# Side-chain swaps in a nanobody against an Inhella DUF2939 protein

A phenylalanine at the end of a run of arginines marks the binding site on the target, a DUF2939 domain-containing protein from Inhella. The binder is a 124-residue nanobody. All structures and outcomes here come from prediction, and none from measurement.

Target: MKPQPSLTFQRHWRWLYFGLGLLALPLLGWVFSGPHRADVTVVAKPWRRLVEIERRVLEMQSDWCDRLPAEAQGVERQMREDPSGQRGLAEYCRFRAPEWRRRRFAVADGEAPVPPFWPALELQNPGSPEGERAGRRLAEQELLLRAEDGREWTCRLSVADWQRLALGQQLRLQVDRFGVADCASFLAR

Starting binder: QVQLQESGGGLVQAGDSLRLSCAASGRFVEYYGMGWFRQAPGKEREFVAGIDDEGIITHYADFVKGRFTISRDNVKNTVYLQMNSLKPEDTAVYYCAATVNSDYLGKRSYYLYWGQGTQVTVSS

The predicted pose of the binder on its target:
């Protein structure tokens, strides 16, 4: 009596290979749907420059009364025990004092061939306590890219990369399966 | 390069409510204060309501008298004007606008960008 090798074992082994193959199909579909190239033209090169403009605004604050700023207004005093133990029982103050806040901004907008420039600020009473000061500066420059089929993309670039590219220039843009552009794909290395 | 598009206008009866929307797009749109203005035929464009860039500070024209509420959704970059208890004198084209100066929400000269307007008509 010679036992045959289990056909069920060989059949399971083949089904394991088929199962692994079926699990690989979504991974292969993922690979085949990878990025593709689109031939695009630079149709615009817009840019924007923004400068925050701050002024002092009265805000409610509190501190130990021996630390009151000179500009404190509406001071209310109360006795408190210092939780650190360093002062003992001392006067604690609630007051209003100026803090710098962005209340407005200056903006300059443009497109190539007009080069980017910072807006005129026209600060009111600069250097005075009631005056304005320049705050944070923000800069953006973009390419608008259009394919022959009418699809468009916007790429935000560094000033250096943006300046090297021209209106009307043709580029090859990598685009993923979701239509999202790789804005580095046309940049020189 | 802020672009503004109003929607939600229409014909309603006196006492009705209407909600206007303004979709804002462009770079740094979150920095702008926003306002609603209106213009009736033969009249100058007048301020209705304004809201600062953070959506915290609001300002209303005196004729609003608590009937309108301005709000904004900074995730959607959309500004709303909820108009309640509408009157025939509220009939106008309503314009959305963006300002660089949130300290003076009622000052028309600080509004740099304007929508094309949406008609609101209130019948008696």
């Amino acid at each position: 009596m010679k036992p045959q090798p289990s056909l069920t074992f060989q059949r399971h082994w083949r089904w394991l290979y088929f199962g692994l193959g079926l699990l690989a199909l979504p991974l292969l579909g993922w690979v085949f749907s990878g990025p593709h190239r689109a031939d695009v033209t630079v149709v615009a090169k817009p840019w924007r420059r923004l400068v925050e403009i701050e002024r002092r605004v009265l805000e409610m604050q509190s501190d130990w009364c021996d630390r009151l700023p000179a500009e404190a207004q509406g001071v209310e005093r109360q006795m408190r025990e210092d939780p650190s133990g360093q002062r003992g029982l001392a006067e604690y103050c609630r007051f209003r004092a100026p803090e710098w806040r962005r209340r407005r901004f200056a903006v300059a907008d443009g497109e190539a061939p007009v080069p980017p420039f910072w807006p005129a600020l026209e600060l009111q009473n600069p250097g005075s306590p009631e005056g304005e000061r320049a705050g944070r500066r923000l800069a953006e420059q973009e390419l608008l890219l259009r394919a022959e089929d009418g699809r468009e993309w916007t790429c935000r670039l560094s000033v250096a990369d943006w300046q090297r590219l021209a209106l009307g220039q043709q580029l090859r843009l990598q685009v993923d399966r979701f239509g999202v552009a790789d804005c580095a794909s046309f940049l020189a290395r | 390069q802020v672009q503004l598009q109003e929607s939600g206008g229409g014909l309603v009866q006196a006492g009705d409510s209407l909600r206007l929307s303004c979709a804002a797009s462009g770079r740094f749109v979150e920095y702008y204060g926003m306002g609603w203005f209106r213009q009736a035929p033969g009249k100058e464009r007048e301020f209705v309501a304004g809201i600062d860039d953070e959506g915290i500070i609001t300002h209303y024209a005196d004729f609003v008298k608590g009937r309108f509420t301005i709000s904004r959704d900074n995730v959607k970059n959309t500004v709303y004007l909820q108009m309640n208890s509408l009157k025939p004198e509220d009939t106008a084209v309503y314009y959305c606008a963006a300002t660089v100066n949130s300290d003076y929400l009622g000052k028309r000269s600080y509004y740099l960008y304007w929508g094309q307007g949406t008609q609101v008509t209130v019948s008696s």

Numbering is sequential along each chain and follows no antibody scheme. In the starting model, the binder's CDR3 loop forms backbone hydrogen bonds with the target strand carrying Arg103 and Phe105, while CDR1 covers target Arg48, Leu50, Leu138 and Glu140. Each trial modifies the baseline, the best design up to that point.

Trial 1. V100F replaces a CDR3 valine that rests on target Phe105 and shares a backbone hydrogen bond with it. The predicted interface is far less stable, and the swap is dropped. No reliable pose emerges, so poor accommodation of the ring in this version of the loop is only an inference.

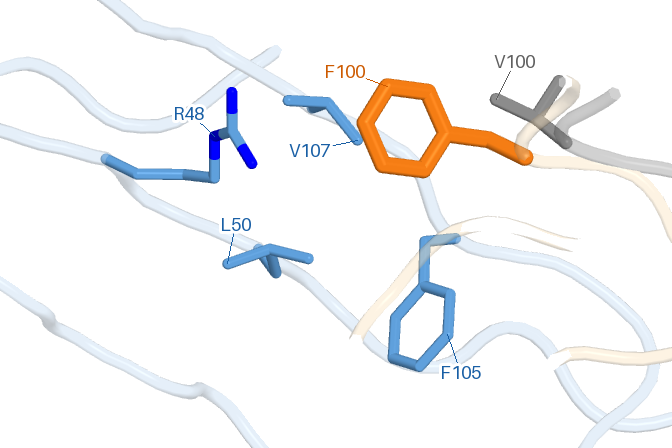
V100F near target Arg48, Leu50, Phe105 and Val107, with the old side chain gray, the new one orange and target residues blue. Here and below, any dashes link polar atoms that lie close in one sampled model; only those that persist from model to model count as bonds in the text.

Trial 2. Y31I removes a CDR1 tyrosine that lies against target Leu50, Glu52, Arg102, Phe105 and Leu138 and hydrogen-bonds to Glu52 and Arg136. Set against the baseline, the variant is far inferior in predicted binding. Its position on the target is uncertain. Isoleucine is hydrophobic but cannot replace the hydrogen bonds, which may account for the loss.

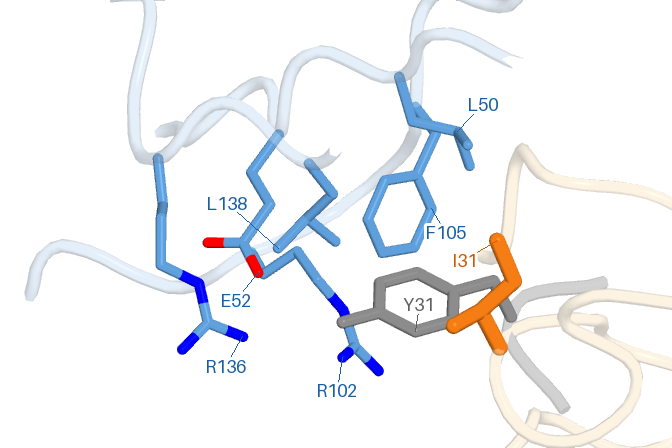
Y31I among target Leu50, Glu52, Arg102, Phe105, Arg136 and Leu138.

Trial 3. T99Q lengthens a CDR3 residue that only grazes target Phe105. Carrying it, the binder is predicted to be severely impaired in binding. There is no dependable pose, and so small a contact does not explain the result. The threonine may help shape the loop.

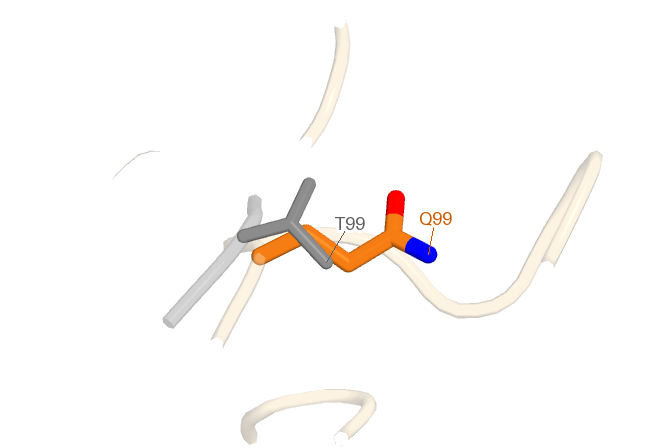
T99Q, with no target residue near enough to draw.

Trial 4. D103A truncates a CDR3 aspartate that forms salt bridges with target Arg55 and Arg103. Versus the baseline, the variant is expected to be much the weaker binder. The complex cannot be modelled with confidence, probably because alanine offers no negative charge to the two arginines.

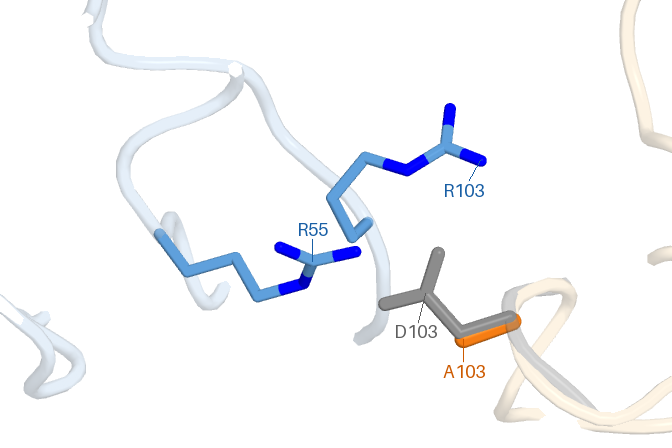
D103A laid onto the earlier design's pose, beside target Arg55 and Arg103.

Trial 5. Y32S+Y113G removes two binder tyrosines. Tyr32 in CDR1 hydrogen-bonds to target Arg48 and touches Phe105, while Tyr113 in CDR3 hydrogen-bonds to target Asp109. Modelled engagement of the target wanes sharply, leaving no trustworthy pose. The lost rings and hydrogen bonds are a likely cause, but neither swap can be singled out.

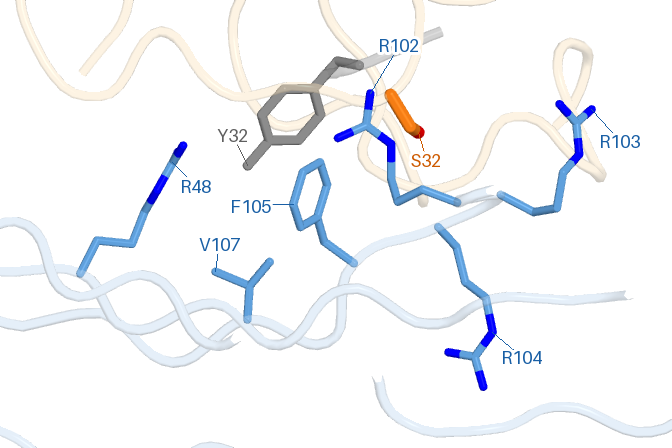
Y32S with target Arg48, Arg102, Arg103, Arg104, Phe105 and Val107.

Trial 6. V100I+S102T slightly enlarges two CDR3 residues whose backbones pair with target Phe105 and Arg103, respectively. With these swaps, predicted affinity decreases steeply. The new contacts cannot be established. Either branched side chain might disturb the backbone pairing, and the trial does not separate them.

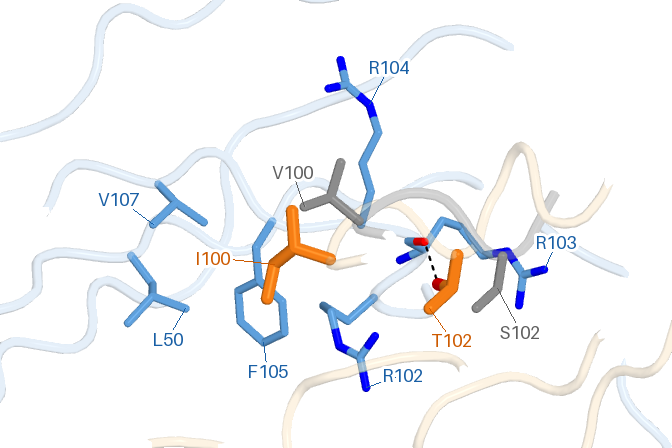
V100I+S102T with target Leu50, Arg102, Arg103, Arg104, Phe105 and Val107.

Trial 7. N101W puts tryptophan in place of a CDR3 asparagine that leans on target Arg104. The computed interface is much less stable than before, and the pose is unresolved. Although tryptophan can stack on arginine, it may be too bulky for this part of the loop.

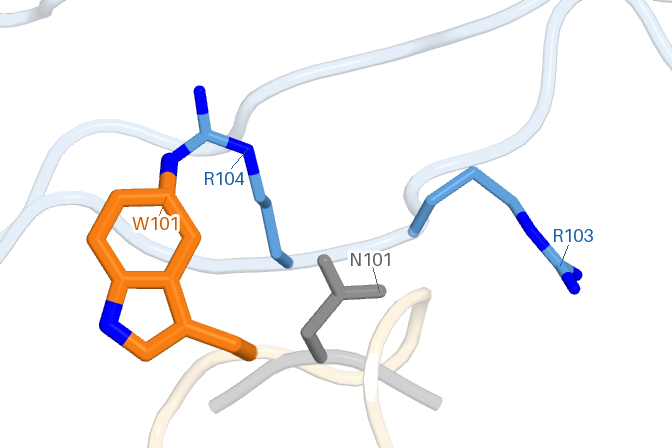
N101W beside target Arg103 and Arg104.

Trial 8. Y31F keeps the ring of binder Tyr31 and removes the hydroxyl, its likely link to target Glu52 and Arg136. Compared with the baseline, predicted binding is greatly inferior. No reliable pose is found, but so small a chemical change suggests that hydrogen bonding matters here.

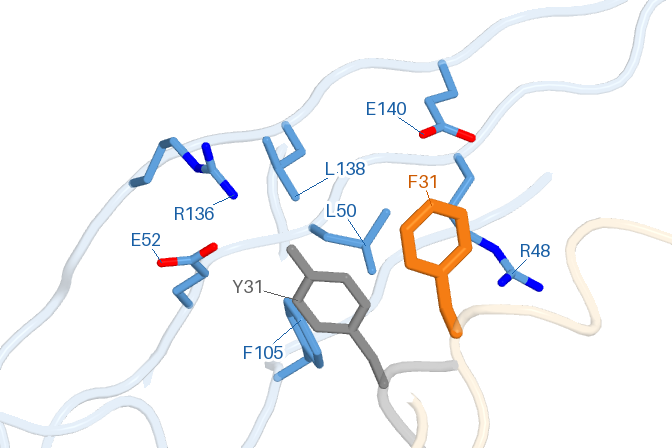
Y31F among target Arg48, Leu50, Glu52, Phe105, Arg136, Leu138 and Glu140.

Trial 9. Y31V places a short, branched residue where the same tyrosine meets target Leu50, Phe105, Leu138 and their polar neighbours. With valine, the binder is heavily impaired in computed binding and cannot be placed with confidence. Like isoleucine and phenylalanine, valine lacks a hydroxyl, which may be their common defect. The starting design remains the baseline.

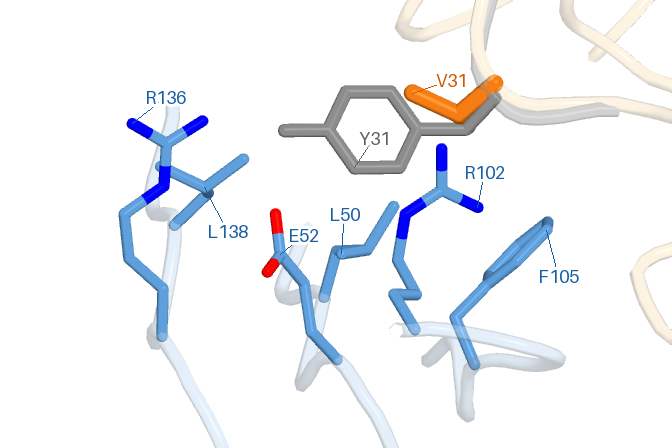
Y31V laid onto the earlier design's pose, among target Leu50, Glu52, Arg102, Phe105, Arg136 and Leu138.

Trial 10. S102F replaces a CDR3 serine whose only contact is a backbone hydrogen bond with target Arg103. The variant is predicted to be the stronger binder and becomes the baseline. The backbone bond survives, and the new residue lies against target Arg102, Arg103 and Phe105. Long arginine side chains and an aromatic neighbour plausibly make a good surface for a ring. The pose also shifts, which may contribute: binder Phe28 leaves target Leu50 and Leu138 for Pro46 and Trp47, and binder Arg27 trades packing against target Arg48 for a salt bridge with Glu111.

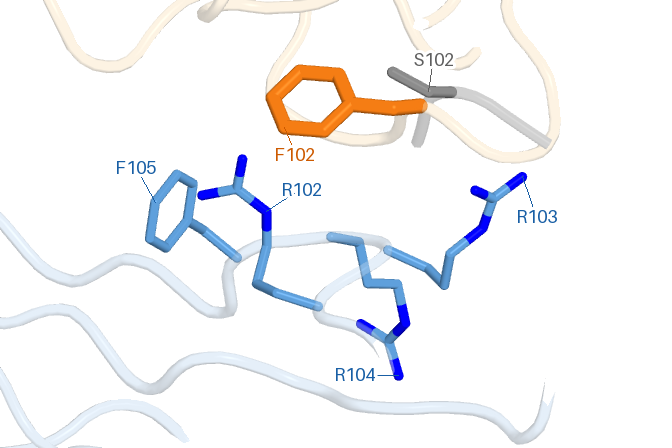
S102F with target Arg102, Arg103, Arg104 and Phe105.

Trial 11. Y32L+Y104F alters binder Tyr32, which now both touches and hydrogen-bonds to target Arg48, and binder Tyr104, a CDR3 residue with no lasting target contact. Predicted engagement wanes, and the pair is discarded. Neither new residue holds a contact. Loss of the Arg48 interaction is a reasonable explanation, although an indirect effect of Y104F remains possible.

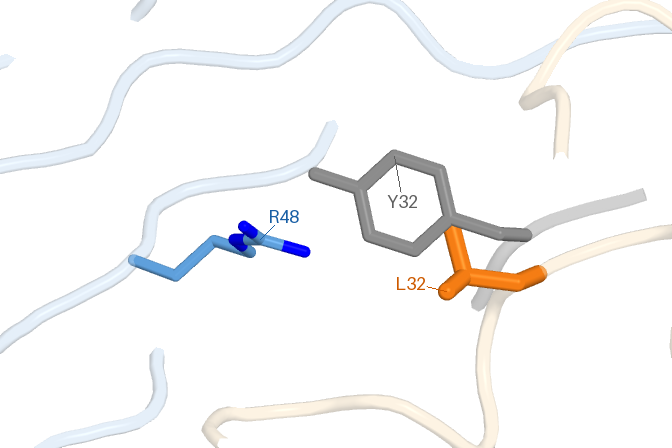
Y32L beside target Arg48.

Trial 12. F28W+Y104R enlarges the CDR1 ring that meets target Pro46, Trp47, Arg48, Glu140 and Glu142, and puts a charge at the unengaged binder position 104. The modelled interface is more stable, and both swaps enter the baseline. Trp28 keeps those contacts and adds a hydrogen bond to target Glu142, while binder Arg104 merely brushes target Gln124. The hydrogen-bond donor in tryptophan's ring plausibly suits this acidic patch, but neither swap is tested alone.

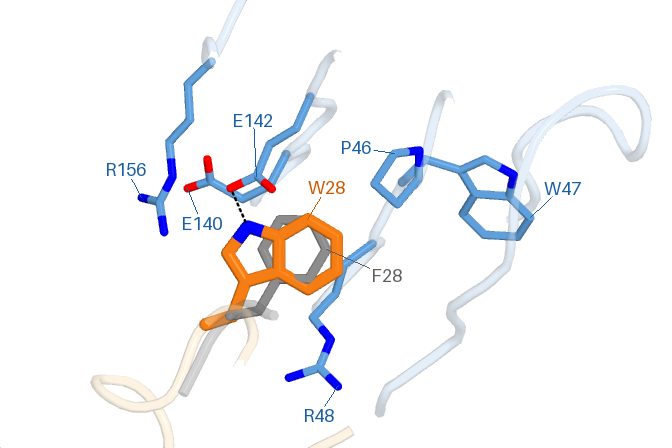
F28W with target Pro46, Trp47, Arg48, Glu140, Glu142 and Arg156.

Trial 13. I56R changes a CDR2 isoleucine that has no persistent contact with the target. Predicted binding is about indistinguishable from that of the baseline, which is retained. The arginine finds no partner either, which probably explains the result. The salt bridge from binder Arg27 to target Glu111 disappears at no evident cost.

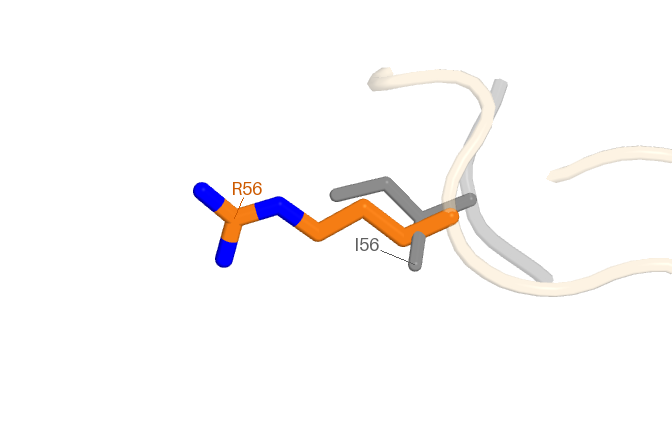
I56R, with no target residue close enough to show.

Trial 14. Y31S shrinks binder Tyr31, which in the shifted pose touches target Leu50, Phe105 and Leu138 and hydrogen-bonds to Glu140. Carrying serine, the binder is essentially unchanged in predicted binding, so the baseline keeps tyrosine. Ser31 hydrogen-bonds to target Arg48, binder Tyr32 loses its hold on that arginine, and binder Trp28 gains a hydrogen bond to target Glu140. The new bonds may offset the lost packing. This fits a preference for a hydroxyl, although the nonpolar swaps were made on a different baseline.

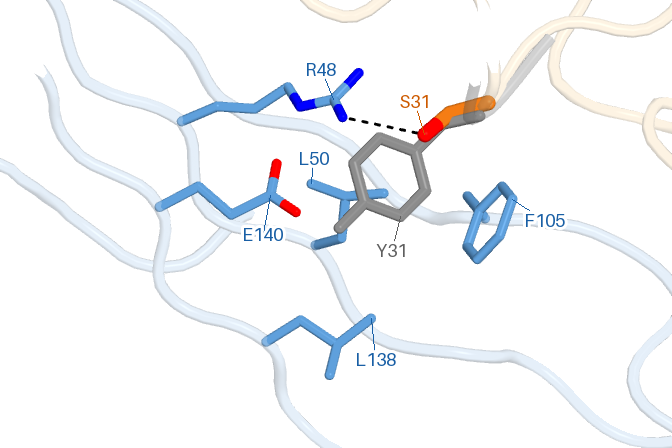
Y31S among target Arg48, Leu50, Phe105, Leu138 and Glu140.

Trial 15. I57D introduces an acid at a CDR2 position in marginal contact with target Arg103. Versus the baseline, the variant is expected to be the weaker binder, and it is set aside. Asp57 does form a salt bridge with that arginine, while binder Tyr31 loses contact with target Leu138. The contacts give no clear explanation, but the bridge may not repay the cost of adding charge to an already acidic loop.

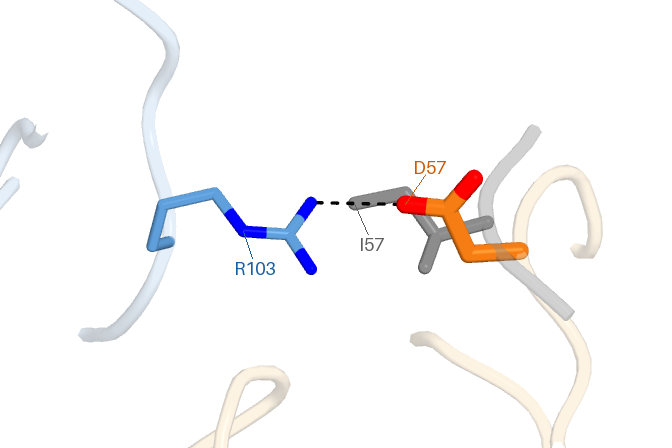
I57D beside target Arg103.

Trial 16. Y32E+D53N replaces the binder tyrosine that holds target Arg48 and neutralizes a CDR2 aspartate paired with target Arg102. With both swaps, computed affinity falls greatly, and the baseline stands. No credible pose remains. The loss of the ring, the salt bridge or both could be responsible.

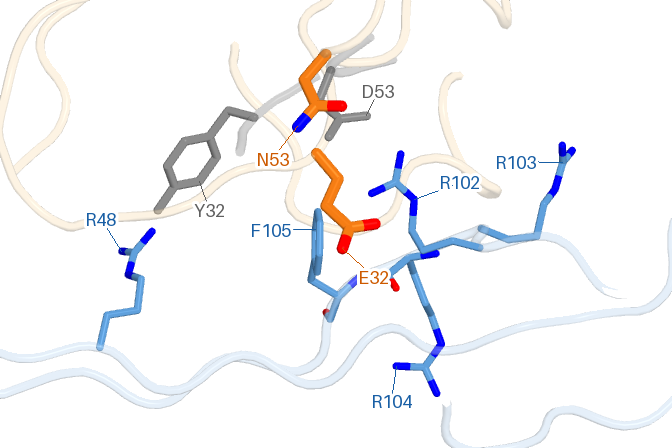
Y32E+D53N laid onto the earlier design's pose, with target Arg48, Arg102, Arg103, Arg104 and Phe105.

Trial 17. V100F replaces the CDR3 valine, which now touches target Val107 as well as Phe105, its backbone partner. The predicted interface is more stable, and the swap joins the baseline. Phe100 keeps the backbone bond and both neighbours, plausibly covering them more fully. Binder Trp28 gains contact with target Gln141, and binder Asp52 forms a salt bridge with target Arg102. Against this, binder Glu30 approaches the like-charged target Glu140, binder Arg27 loses target Glu111, and binder Tyr31 and Tyr32 stop packing against target Leu138 and Arg48, respectively. The same swap is strongly disfavored in trial 1, so its effect depends on the intervening swaps, perhaps through the shift in pose.

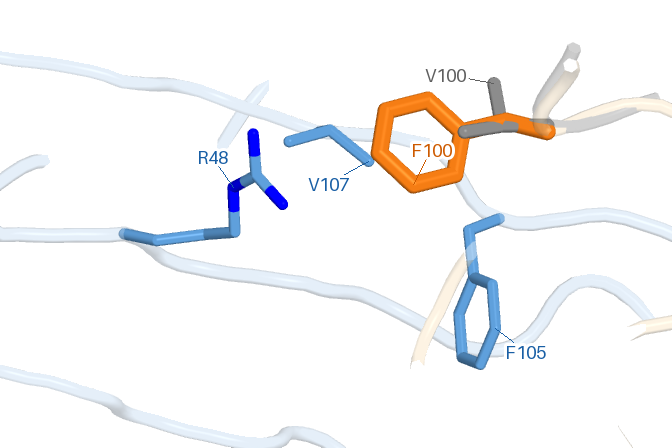
V100F with target Arg48, Phe105 and Val107.

Trial 18. D103E lengthens the CDR3 acid that bridges target Arg55 and Arg103, pairs with the Arg103 backbone and lies near Glu132. Modelled engagement persists about unchanged, and the baseline keeps aspartate. Glutamate preserves these interactions and adds packing against target Arg55, while binder Ile57 loses contact with target Arg103. Taken with D103A, this suggests that charge matters more than length here.

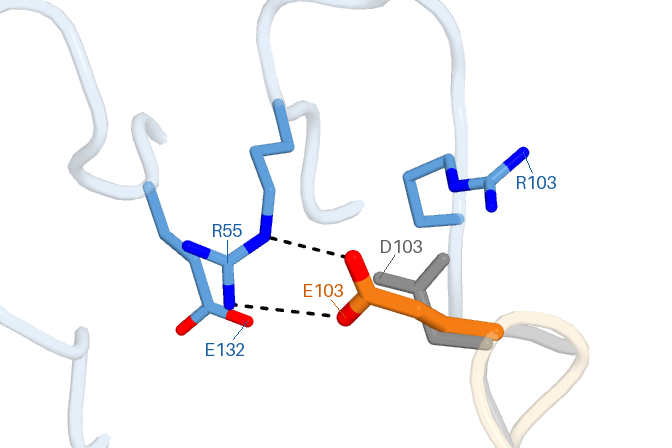
D103E with target Arg55, Arg103 and Glu132.

The best design overall is the baseline from trial 17, carrying F28W+V100F+S102F+Y104R. It is predicted to bind far better than the starting design, and its interface is modelled with confidence.

Final binder: QVQLQESGGGLVQAGDSLRLSCAASGRWVEYYGMGWFRQAPGKEREFVAGIDDEGIITHYADFVKGRFTISRDNVKNTVYLQMNSLKPEDTAVYYCAATFNFDRLGKRSYYLYWGQGTQVTVSS

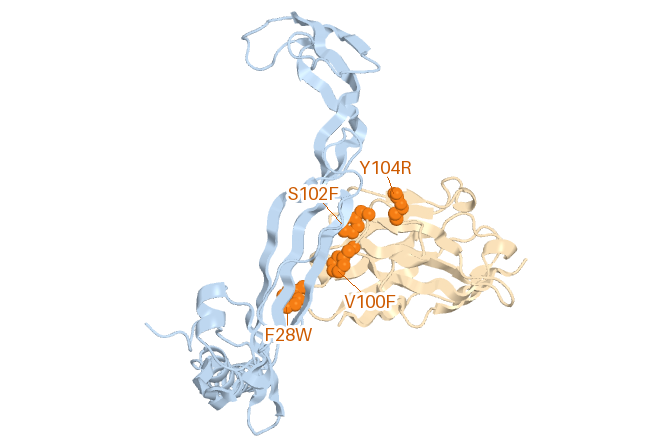
The final complex, with the target pale blue, the binder pale orange and the side chains of F28W+V100F+S102F+Y104R as orange spheres.

The predictions favor a binder whose CDR3 pairs its backbone with target Arg103 and Phe105 and covers that strand with aromatic side chains. Phenylalanine suits binder position 102, and it suits position 100 once the other retained swaps are present. In CDR1, tryptophan at position 28, tested only together with Y104R, spans the patch from target Pro46 to Glu142. Binder position 31 appears to prefer a hydroxyl, from tyrosine or, in the shifted pose, serine. Binder Tyr32 is best kept for its bond to target Arg48, though the evidence comes from paired swaps.

The models also favor acids facing the target's arginines. Aspartate or glutamate at binder position 103 serves target Arg55 and Arg103, while binder Asp52, Asp53 and Glu54 surround target Arg102. The predictions argue against a further acid at binder position 57 and, at least on the starting design, against nonpolar residues at 31, glutamine at 99, tryptophan at 101 and removal of the charge at 103.